# An antibody Fv against a CsbD-like protein

The starting design is an antibody Fv that lies against a largely helical surface of a CsbD-like domain-containing protein from Burkholderiales.

Target sequence: MAGKYEGKINMAVGVTKQKLGEITGNKKLQREGQFQKLKGATQDAAETAKTTVKSTGKALGKEVNKGLNQIRNKLKP

Starting design: VH: QVQLQESGPGLVKPSQTLSLTCSFSGFSLTDIEVAVGWIRQPSGKGLEWLAHIYASDHKDYNPSLKSRLTISKDTSKNQVSLKITSVTAADTAVYFCAHMDAVNRAFDYWGQGTLVTVSS VL: DIQMTQSTSSLSASVGDRVTITCRASQSIGFGLNWYQQKPGKAVKLLIYYAIVLQSGVPSRFSGSGSGTDYTLTISSLQQEDFATYFCQQGYSNSFTFGQGTKLEIK

The predicted pose of the binder on its target:
């Protein structure tokens, strides 16, 4: 799905799940929404960092990719 | 297979209450990620969302019509009902019920619609 | 309320054409945009949700694009069965609204 927009879509789905969990009193769904929103924000930040790396040169790319790999590893189930 | 079918009176006189029933199969209104909604379409016109009801019994109404609308469900009968009070000619339309994915906020399965004419 | 505007009410095209249909929101709705297809005598069909996600069972010639306020439905190679009326709908707010529709007709 949607490559470069996947992070933004996951944030939107996460917000919707949070809201649905709140109106139904379902705390599991609310937590799922919170996690999906965070995953989406991390994916969107990673996409932005790839754009920044291309514009600012190779040296900065190593630090950004290192940080992104650490974030991705924390979000793996 | 998800199927929905609307039933209604066909003809209603002005100032009366219009009652519609949606009977559905292939799902139950027991999943909190599911809702059933009503949408109408006057002849040759666009679609207008009216209301939807979640399995939790939470309801959202079109704010311009809210004072005249009542949506309710009977989970054991797989039915959702809509009442519209004080009808006028402006309420003449085809009325659809539809299954809603509450996470995607989209109507992914629709009935064929039922025509309701308000005539004096 | 969020108004949804489909500026073209009717569009003529031939089988095989690439067709685009546009929809504009009166305020930002992010990816909270759906597309529907309506044919006489048929149930309304969901095509696209979250602006870009293809509904299961919808042919891959259909695609969605856009975010924020401006959205496009594209049919990459028009087929005979694609002549219909297309509606956008926002699911962003608690009060859902539809565009007025775009009728796609045989040229």
């Amino acid at each position: 799905m949607a490559g470069k927009y996947e992070g933004k879509i996951n944030m939107a789905v996460g917000v919707t799940k949070q809201k649905l969990g709140e109106i139904t009193g379902n705390k599991k769904l609310q937590r799922e929404g919170q996690f999906q929103k965070l995953k989406g924000a991390t994916q969107d930040a990673a996409e932005t960092a790839k754009t920044t790396v291309k514009s600012t040169g190779k040296a900065l790319g190593k630090e950004v990719n290192k940080g992104l790999n650490q974030i991705r590893n924390k979000l793996k189930p | 297979q998800v199927q929905l079918q609307e039933s209604g009176p066909g003809l209603v006189k002005p100032s009366q209450t219009l009652s519609l029933t949606c009977s559905f199969s292939g799902f139950s209104l027991t999943d909190i990620e599911v809702a059933v909604g009503w949408i109408r379409q006057p002849s040759g016109k666009g679609l207008e969302w009216l209301a939807h009801i979640y399995a939790s019994d939470h309801k959202d109404y079109n704010p311009s019509l809210k004072s005249r609308l009542t949506i309710s469900k009977d989970t054991s009968k797989n039915q959702v009902s809509l009442k519209i009070t004080s009808v006028t000619a402006a309420d003449t339309a085809v009325y659809f019920c539809a299954h809603m994915d509450a996470v995607n906020r989209a109507f992914d399965y629709w009935g064929q619609g039922t025509l309701v004419t308000v005539s004096s | 309320d969020i108004q949804m505007t489909q500026s073209t009410s009717s569009l003529s095209a031939s089988v095989g054409d690439r067709v685009t249909i546009t929809c504009r929101a009166s305020q930002s709705i992010g990816f909270g945009l759906n597309w529907y297809q309506q044919k006489p005598g048929k149930a309304v069909k969901l095509l696209i949700y979250y602006a870009i996600v293809l509904q299961s069972g919808v042919p891959s010639r259909f695609s969605g694009s856009g975010s924020g306020t401006d959205y496009t439905l594209t049919i990459s190679s028009l087929q005979q069965e694609d002549f219909a009326t297309y509606f956008c709908q926002q699911g962003y707010s608690n009060s859902f609204t539809f565009g007025q529709g775009t009728k796609l007709e045989i040229k």

All structures and binding effects here are computed, and none has been checked by experiment. Residues are numbered sequentially along each chain, not by an antibody scheme.

Light-chain F31, Y50 and I52 cover target Y5, K8, I9, A12 and V13. The heavy-chain CDR-H3 loop meets target T16, K17 and L20, while CDR-H1 and CDR-H2 gather around target L20, I23, T24, N26 and L29. Each round alters the incumbent, the best design so far, and is judged against it.

## The light chain at target Y5 and I9

Round 1 makes the swap I52V in light-chain CDR-L2, where isoleucine rests on target Y5 and I9. Predicted affinity is much higher, and the variant becomes the incumbent. Valine keeps both contacts, while light-chain F31 loses touch with target I9. The shorter branched side chain may fit more easily, though the contacts alone do not explain so large a gain.

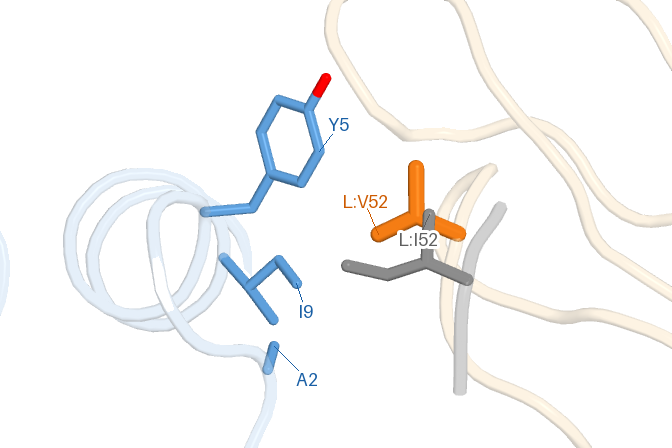
Light-chain I52V is shown beside target A2, Y5 and I9, with the old side chain gray, the new one orange and target residues blue. Each close-up shows one of several predicted models, with close polar atoms joined by dashes; the discussion ignores those that don't recur across predictions.

Round 2 tries light-chain F31M in CDR-L1, replacing a ring that lies against target Y5 and K8. The swap is expected to enhance affinity and is kept. Methionine also reaches target I9, and the light-chain G66 backbone gains a hydrogen bond to target Y5. Farther away, heavy-chain E33 no longer sits near the like-charged target E32. A flexible side chain may let the whole Fv settle more comfortably.

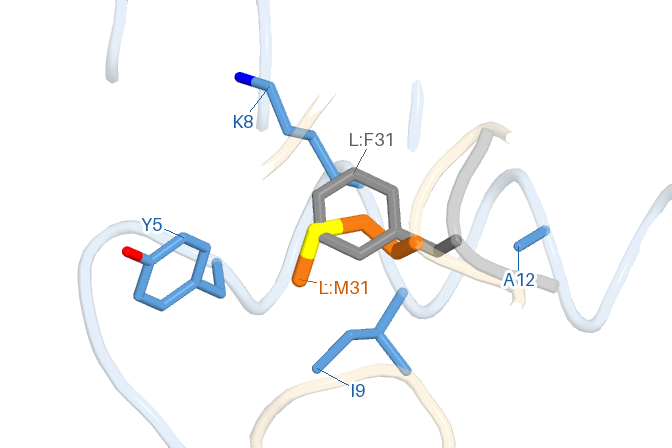
Light-chain F31M appears with target Y5, K8, I9 and A12.

## Both chains along the helical face

Round 3 pairs heavy-chain Y54L with light-chain M31G. The CDR-H2 tyrosine touches target L20 and I23, and the methionine target Y5, K8 and I9. The pair is predicted to be very harmful and is dropped. The Fv can no longer be placed reliably, perhaps because two patches lose nonpolar surface at once, but neither swap can be blamed individually.

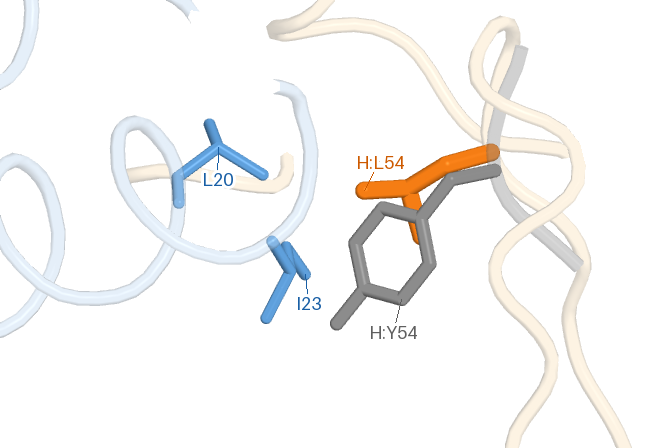
Heavy-chain Y54L is drawn beside target L20 and I23.

Round 4 makes heavy-chain V103P in CDR-H3, where valine leans on target K17. Predicted affinity is much lower, so valine stays. Proline touches target L20 instead. That shift need not be the cause, since proline also restricts the backbone and removes its amide hydrogen, which may distort the loop.

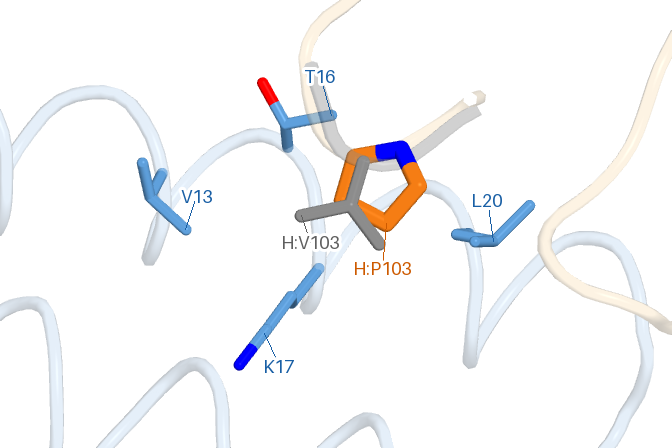
Heavy-chain V103P is shown with target V13, T16, K17 and L20.

Round 5 applies light-chain V52I to the valine contacting target Y5 and I9. This reversal is expected to reduce affinity and is set aside. Isoleucine has the same partners, so, as in round 1, its extra carbon may be an awkward fit.

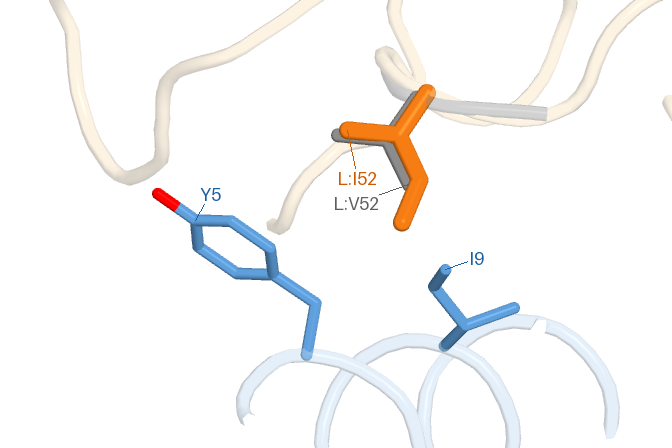
Light-chain V52I appears beside target Y5 and I9.

Round 6 combines light-chain M31F and N94D. Methionine spans target Y5, K8 and I9, while the CDR-L3 asparagine has no persistent partner. Predicted affinity falls sharply, and the incumbent stands. Phenylalanine keeps those contacts, aspartate finds none, and light-chain V53 meets target I9. However, the light-chain G66 hydrogen bond disappears and heavy-chain E33 again approaches target E32. Undoing round 2 probably explains part of the loss, and the new charge may add to it.

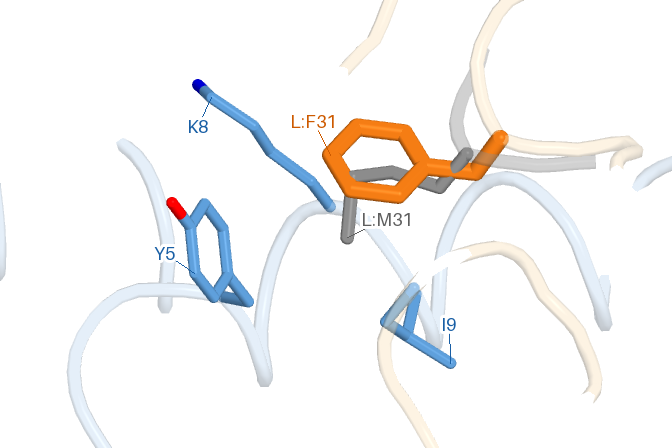
Light-chain M31F is drawn with target Y5, K8 and I9.

Round 7 tests heavy-chain V103D at the valine beside target K17. It is expected to reduce affinity greatly and is discarded. No dependable binding arrangement emerges. Stripping water from aspartate may cost more than attraction to the lysine repays.

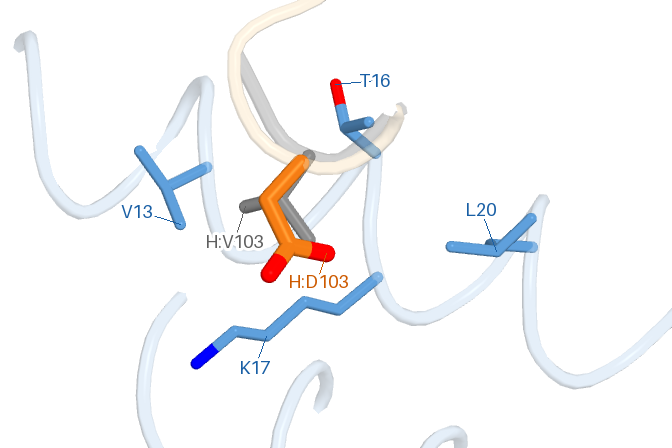
Heavy-chain V103D is laid onto the earlier design's pose, with target V13, T16, K17 and L20.

Round 8 introduces light-chain G30L at a CDR-L1 glycine that only grazes target A12. Predicted affinity is about the same, and glycine remains. Leucine does settle against that alanine, but the contact is perhaps too peripheral to matter.

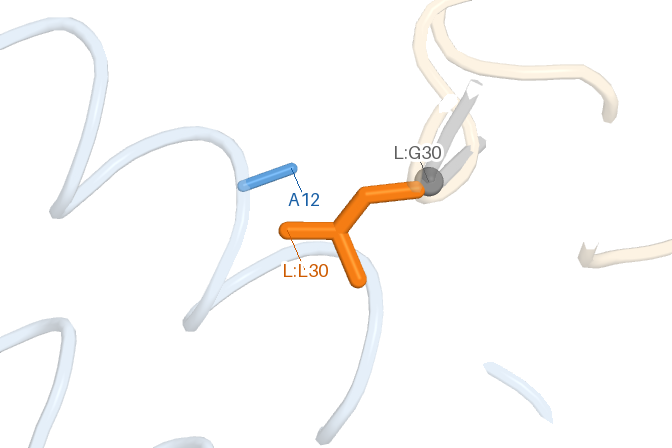
Light-chain G30L is shown next to target A12.

Round 9 joins light-chain M31E and V52L. Both original residues touch target Y5 and I9, and methionine also meets target K8. Together the swaps are predicted to be very harmful, and neither is kept. The modelled placement becomes uncertain. A charge beside nonpolar residues, a bulkier side chain at position 52, or both could be responsible.

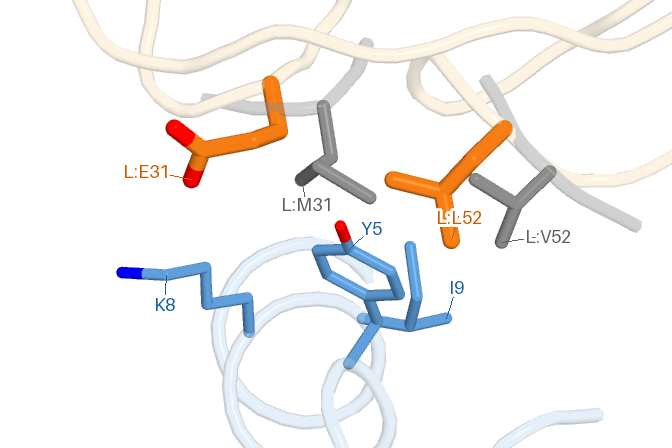
Light-chain V52L and M31E appear with target Y5, K8 and I9.

## The heavy-chain loops around target L20 and T24

Round 10 makes heavy-chain S56K in CDR-H2, where serine touches target T24. The swap is predicted to be harmless but offers no gain, so the incumbent holds. Lysine keeps the contact, and its extra length probably extends into solvent.

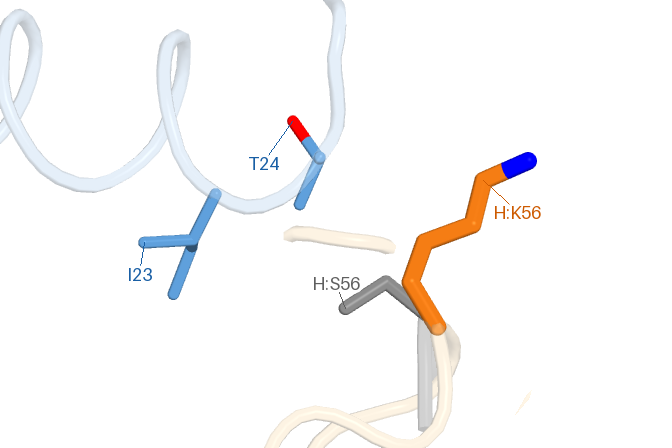
Heavy-chain S56K is drawn beside target I23 and T24.

Round 11 exchanges the valine against target K17 through heavy-chain V103E. Predicted affinity is far lower, and valine is retained. Glutamate still lies against the lysine, but no salt bridge is seen. As with aspartate, the site seems to prefer nonpolar surface, which can meet the hydrocarbon stem of lysine.

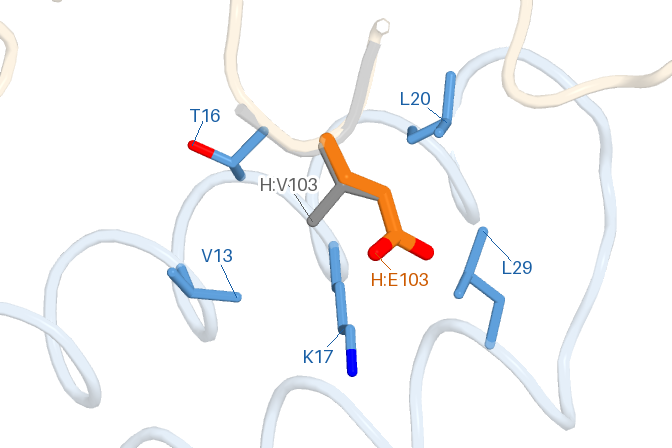
Heavy-chain V103E is shown among target V13, T16, K17, L20 and L29.

Round 12 tries heavy-chain E33D in CDR-H1, where glutamate brushes target L20 and L29. Predicted affinity is essentially unchanged, and the swap is not adopted. Aspartate skims only target L20, suggesting there is little contact here to lose.

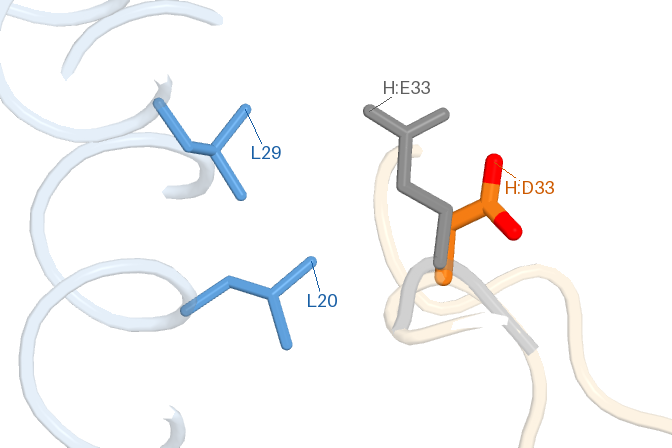
Heavy-chain E33D appears with target L20 and L29.

Round 13 makes heavy-chain A102L at a CDR-H3 alanine resting on target L20. It is expected to reduce affinity substantially, so alanine stays. Leucine keeps that contact, but heavy-chain S56 parts from target T24. The added bulk may prop the neighboring loop away from the target.

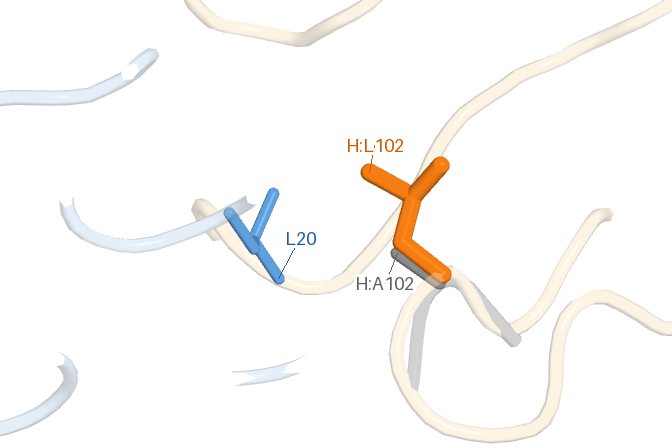
Heavy-chain A102L is drawn next to target L20.

Round 14 applies heavy-chain I32S to a CDR-H1 isoleucine covering target T24, N26 and L29. The predicted effect is neutral, leaving the incumbent in place. Serine keeps target T24 and hydrogen-bonds to target N26, while heavy-chain E33 meets target L29 but nears the like-charged target E32. Gains and losses plausibly cancel.

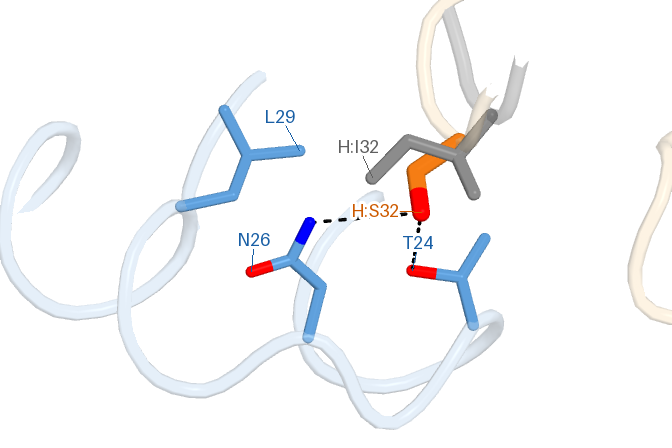
Heavy-chain I32S is shown with target T24, N26 and L29.

Round 15 tests heavy-chain E33N on the glutamate at the fringe of target L20 and L29. Predicted affinity hardly moves, and the swap is passed over. Asparagine makes only glancing contact with target L20, so removing the charge appears insufficient by itself.

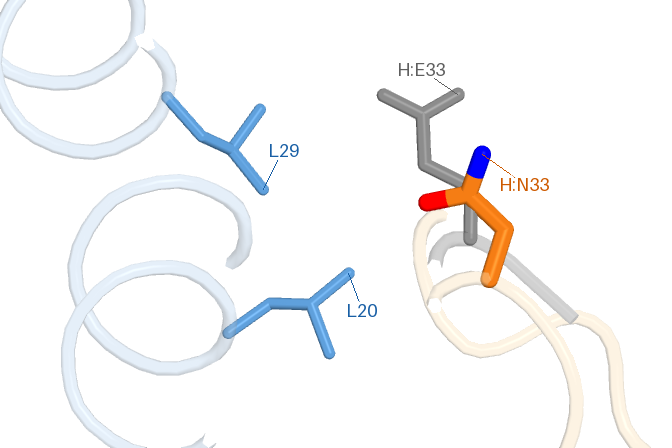
Heavy-chain E33N appears beside target L20 and L29.

Round 16 combines heavy-chain E33Y and S56N. Glutamate lightly touches target L20 and L29, and serine sits against target T24. The pair is predicted to be helpful and enters the incumbent. Tyrosine packs against both leucines, while asparagine keeps target T24 and hydrogen-bonds to the backbone of target I23. Heavy-chain I32 and Y54 lose their contacts with target N26 and I23, respectively. The gain may come from the ring, the hydrogen bond or both, as neither swap is tested alone.

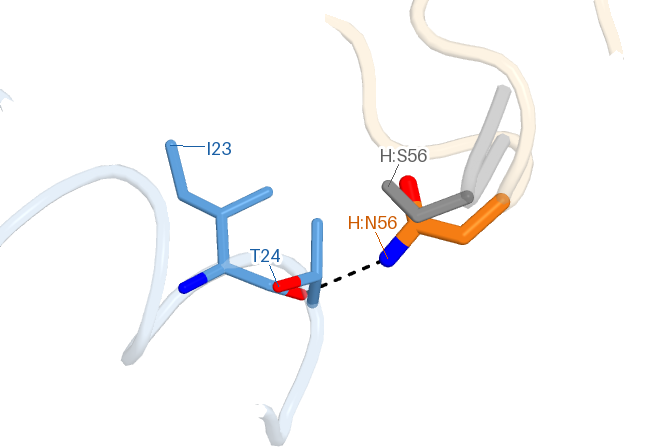
Heavy-chain S56N is drawn with target I23 and T24.

Round 17 makes heavy-chain V103I at the valine touching target K17. It is predicted to be harmless, with no advantage, and valine remains. Isoleucine shifts to target L20, and heavy-chain Y54 regains target I23. Proline makes the same shift at great predicted cost, which suggests that a branched nonpolar residue with an ordinary backbone matters more than the exact partner.

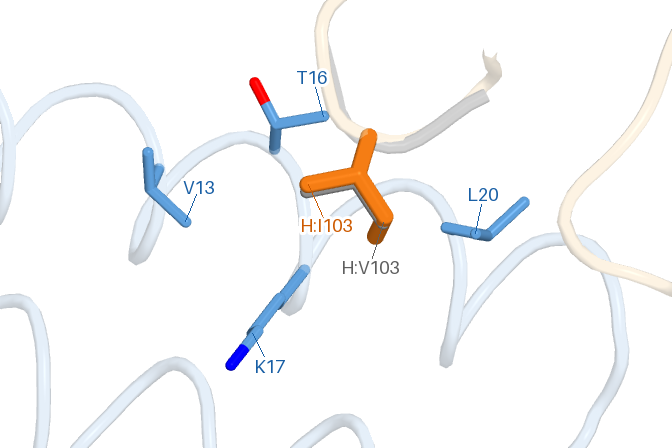
Heavy-chain V103I is shown with target V13, T16, K17 and L20.

## The interface as a whole

The best design is the round 16 variant, carrying light-chain F31M and I52V with heavy-chain E33Y and S56N. Its predicted affinity is much higher than that of the start, and its interface is modelled with confidence.

Final design: VH: QVQLQESGPGLVKPSQTLSLTCSFSGFSLTDIYVAVGWIRQPSGKGLEWLAHIYANDHKDYNPSLKSRLTISKDTSKNQVSLKITSVTAADTAVYFCAHMDAVNRAFDYWGQGTLVTVSS VL: DIQMTQSTSSLSASVGDRVTITCRASQSIGMGLNWYQQKPGKAVKLLIYYAVVLQSGVPSRFSGSGSGTDYTLTISSLQQEDFATYFCQQGYSNSFTFGQGTKLEIK

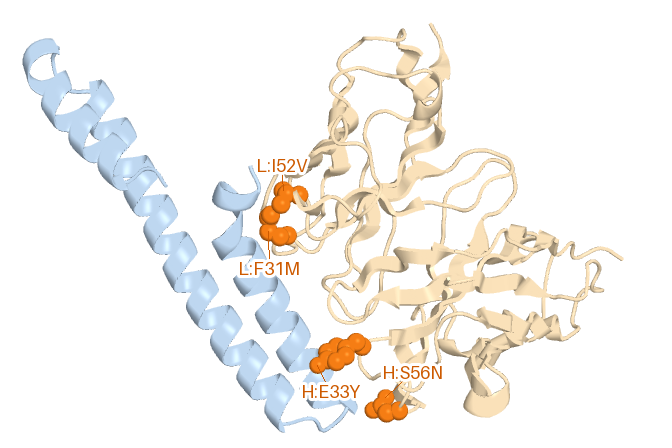
The final complex has the target in pale blue and the binder in pale orange, with side chains that differ from the start as orange spheres.

The predictions favor nonpolar side chains of closely matched size along this target. Around target Y5, K8 and I9, they prefer flexible methionine at light-chain 31 and compact valine at light-chain 52, accompanied by the light-chain G66 backbone hydrogen bond. In the final model, light-chain Y50 covers target I9, A12 and V13 and hydrogen-bonds to target T16, while light-chain N94 hydrogen-bonds to target K19, although no round isolates either contribution.

At target K17 and L20, the predictions favor a small residue at heavy-chain 102 and valine or isoleucine at heavy-chain 103. From target L20 to L29, they favor aromatic heavy-chain Y33 together with hydrogen-bonding N56, with heavy-chain Y54 left in place. Light-chain 30 and heavy-chain 32 appear more forgiving.

The changes to avoid, by these predictions, are acids or proline at heavy-chain 103, extra bulk at heavy-chain 102 or light-chain 52, and trimming heavy-chain Y54 and light-chain M31 together. A nearby target lysine is not reason enough to introduce a negative charge.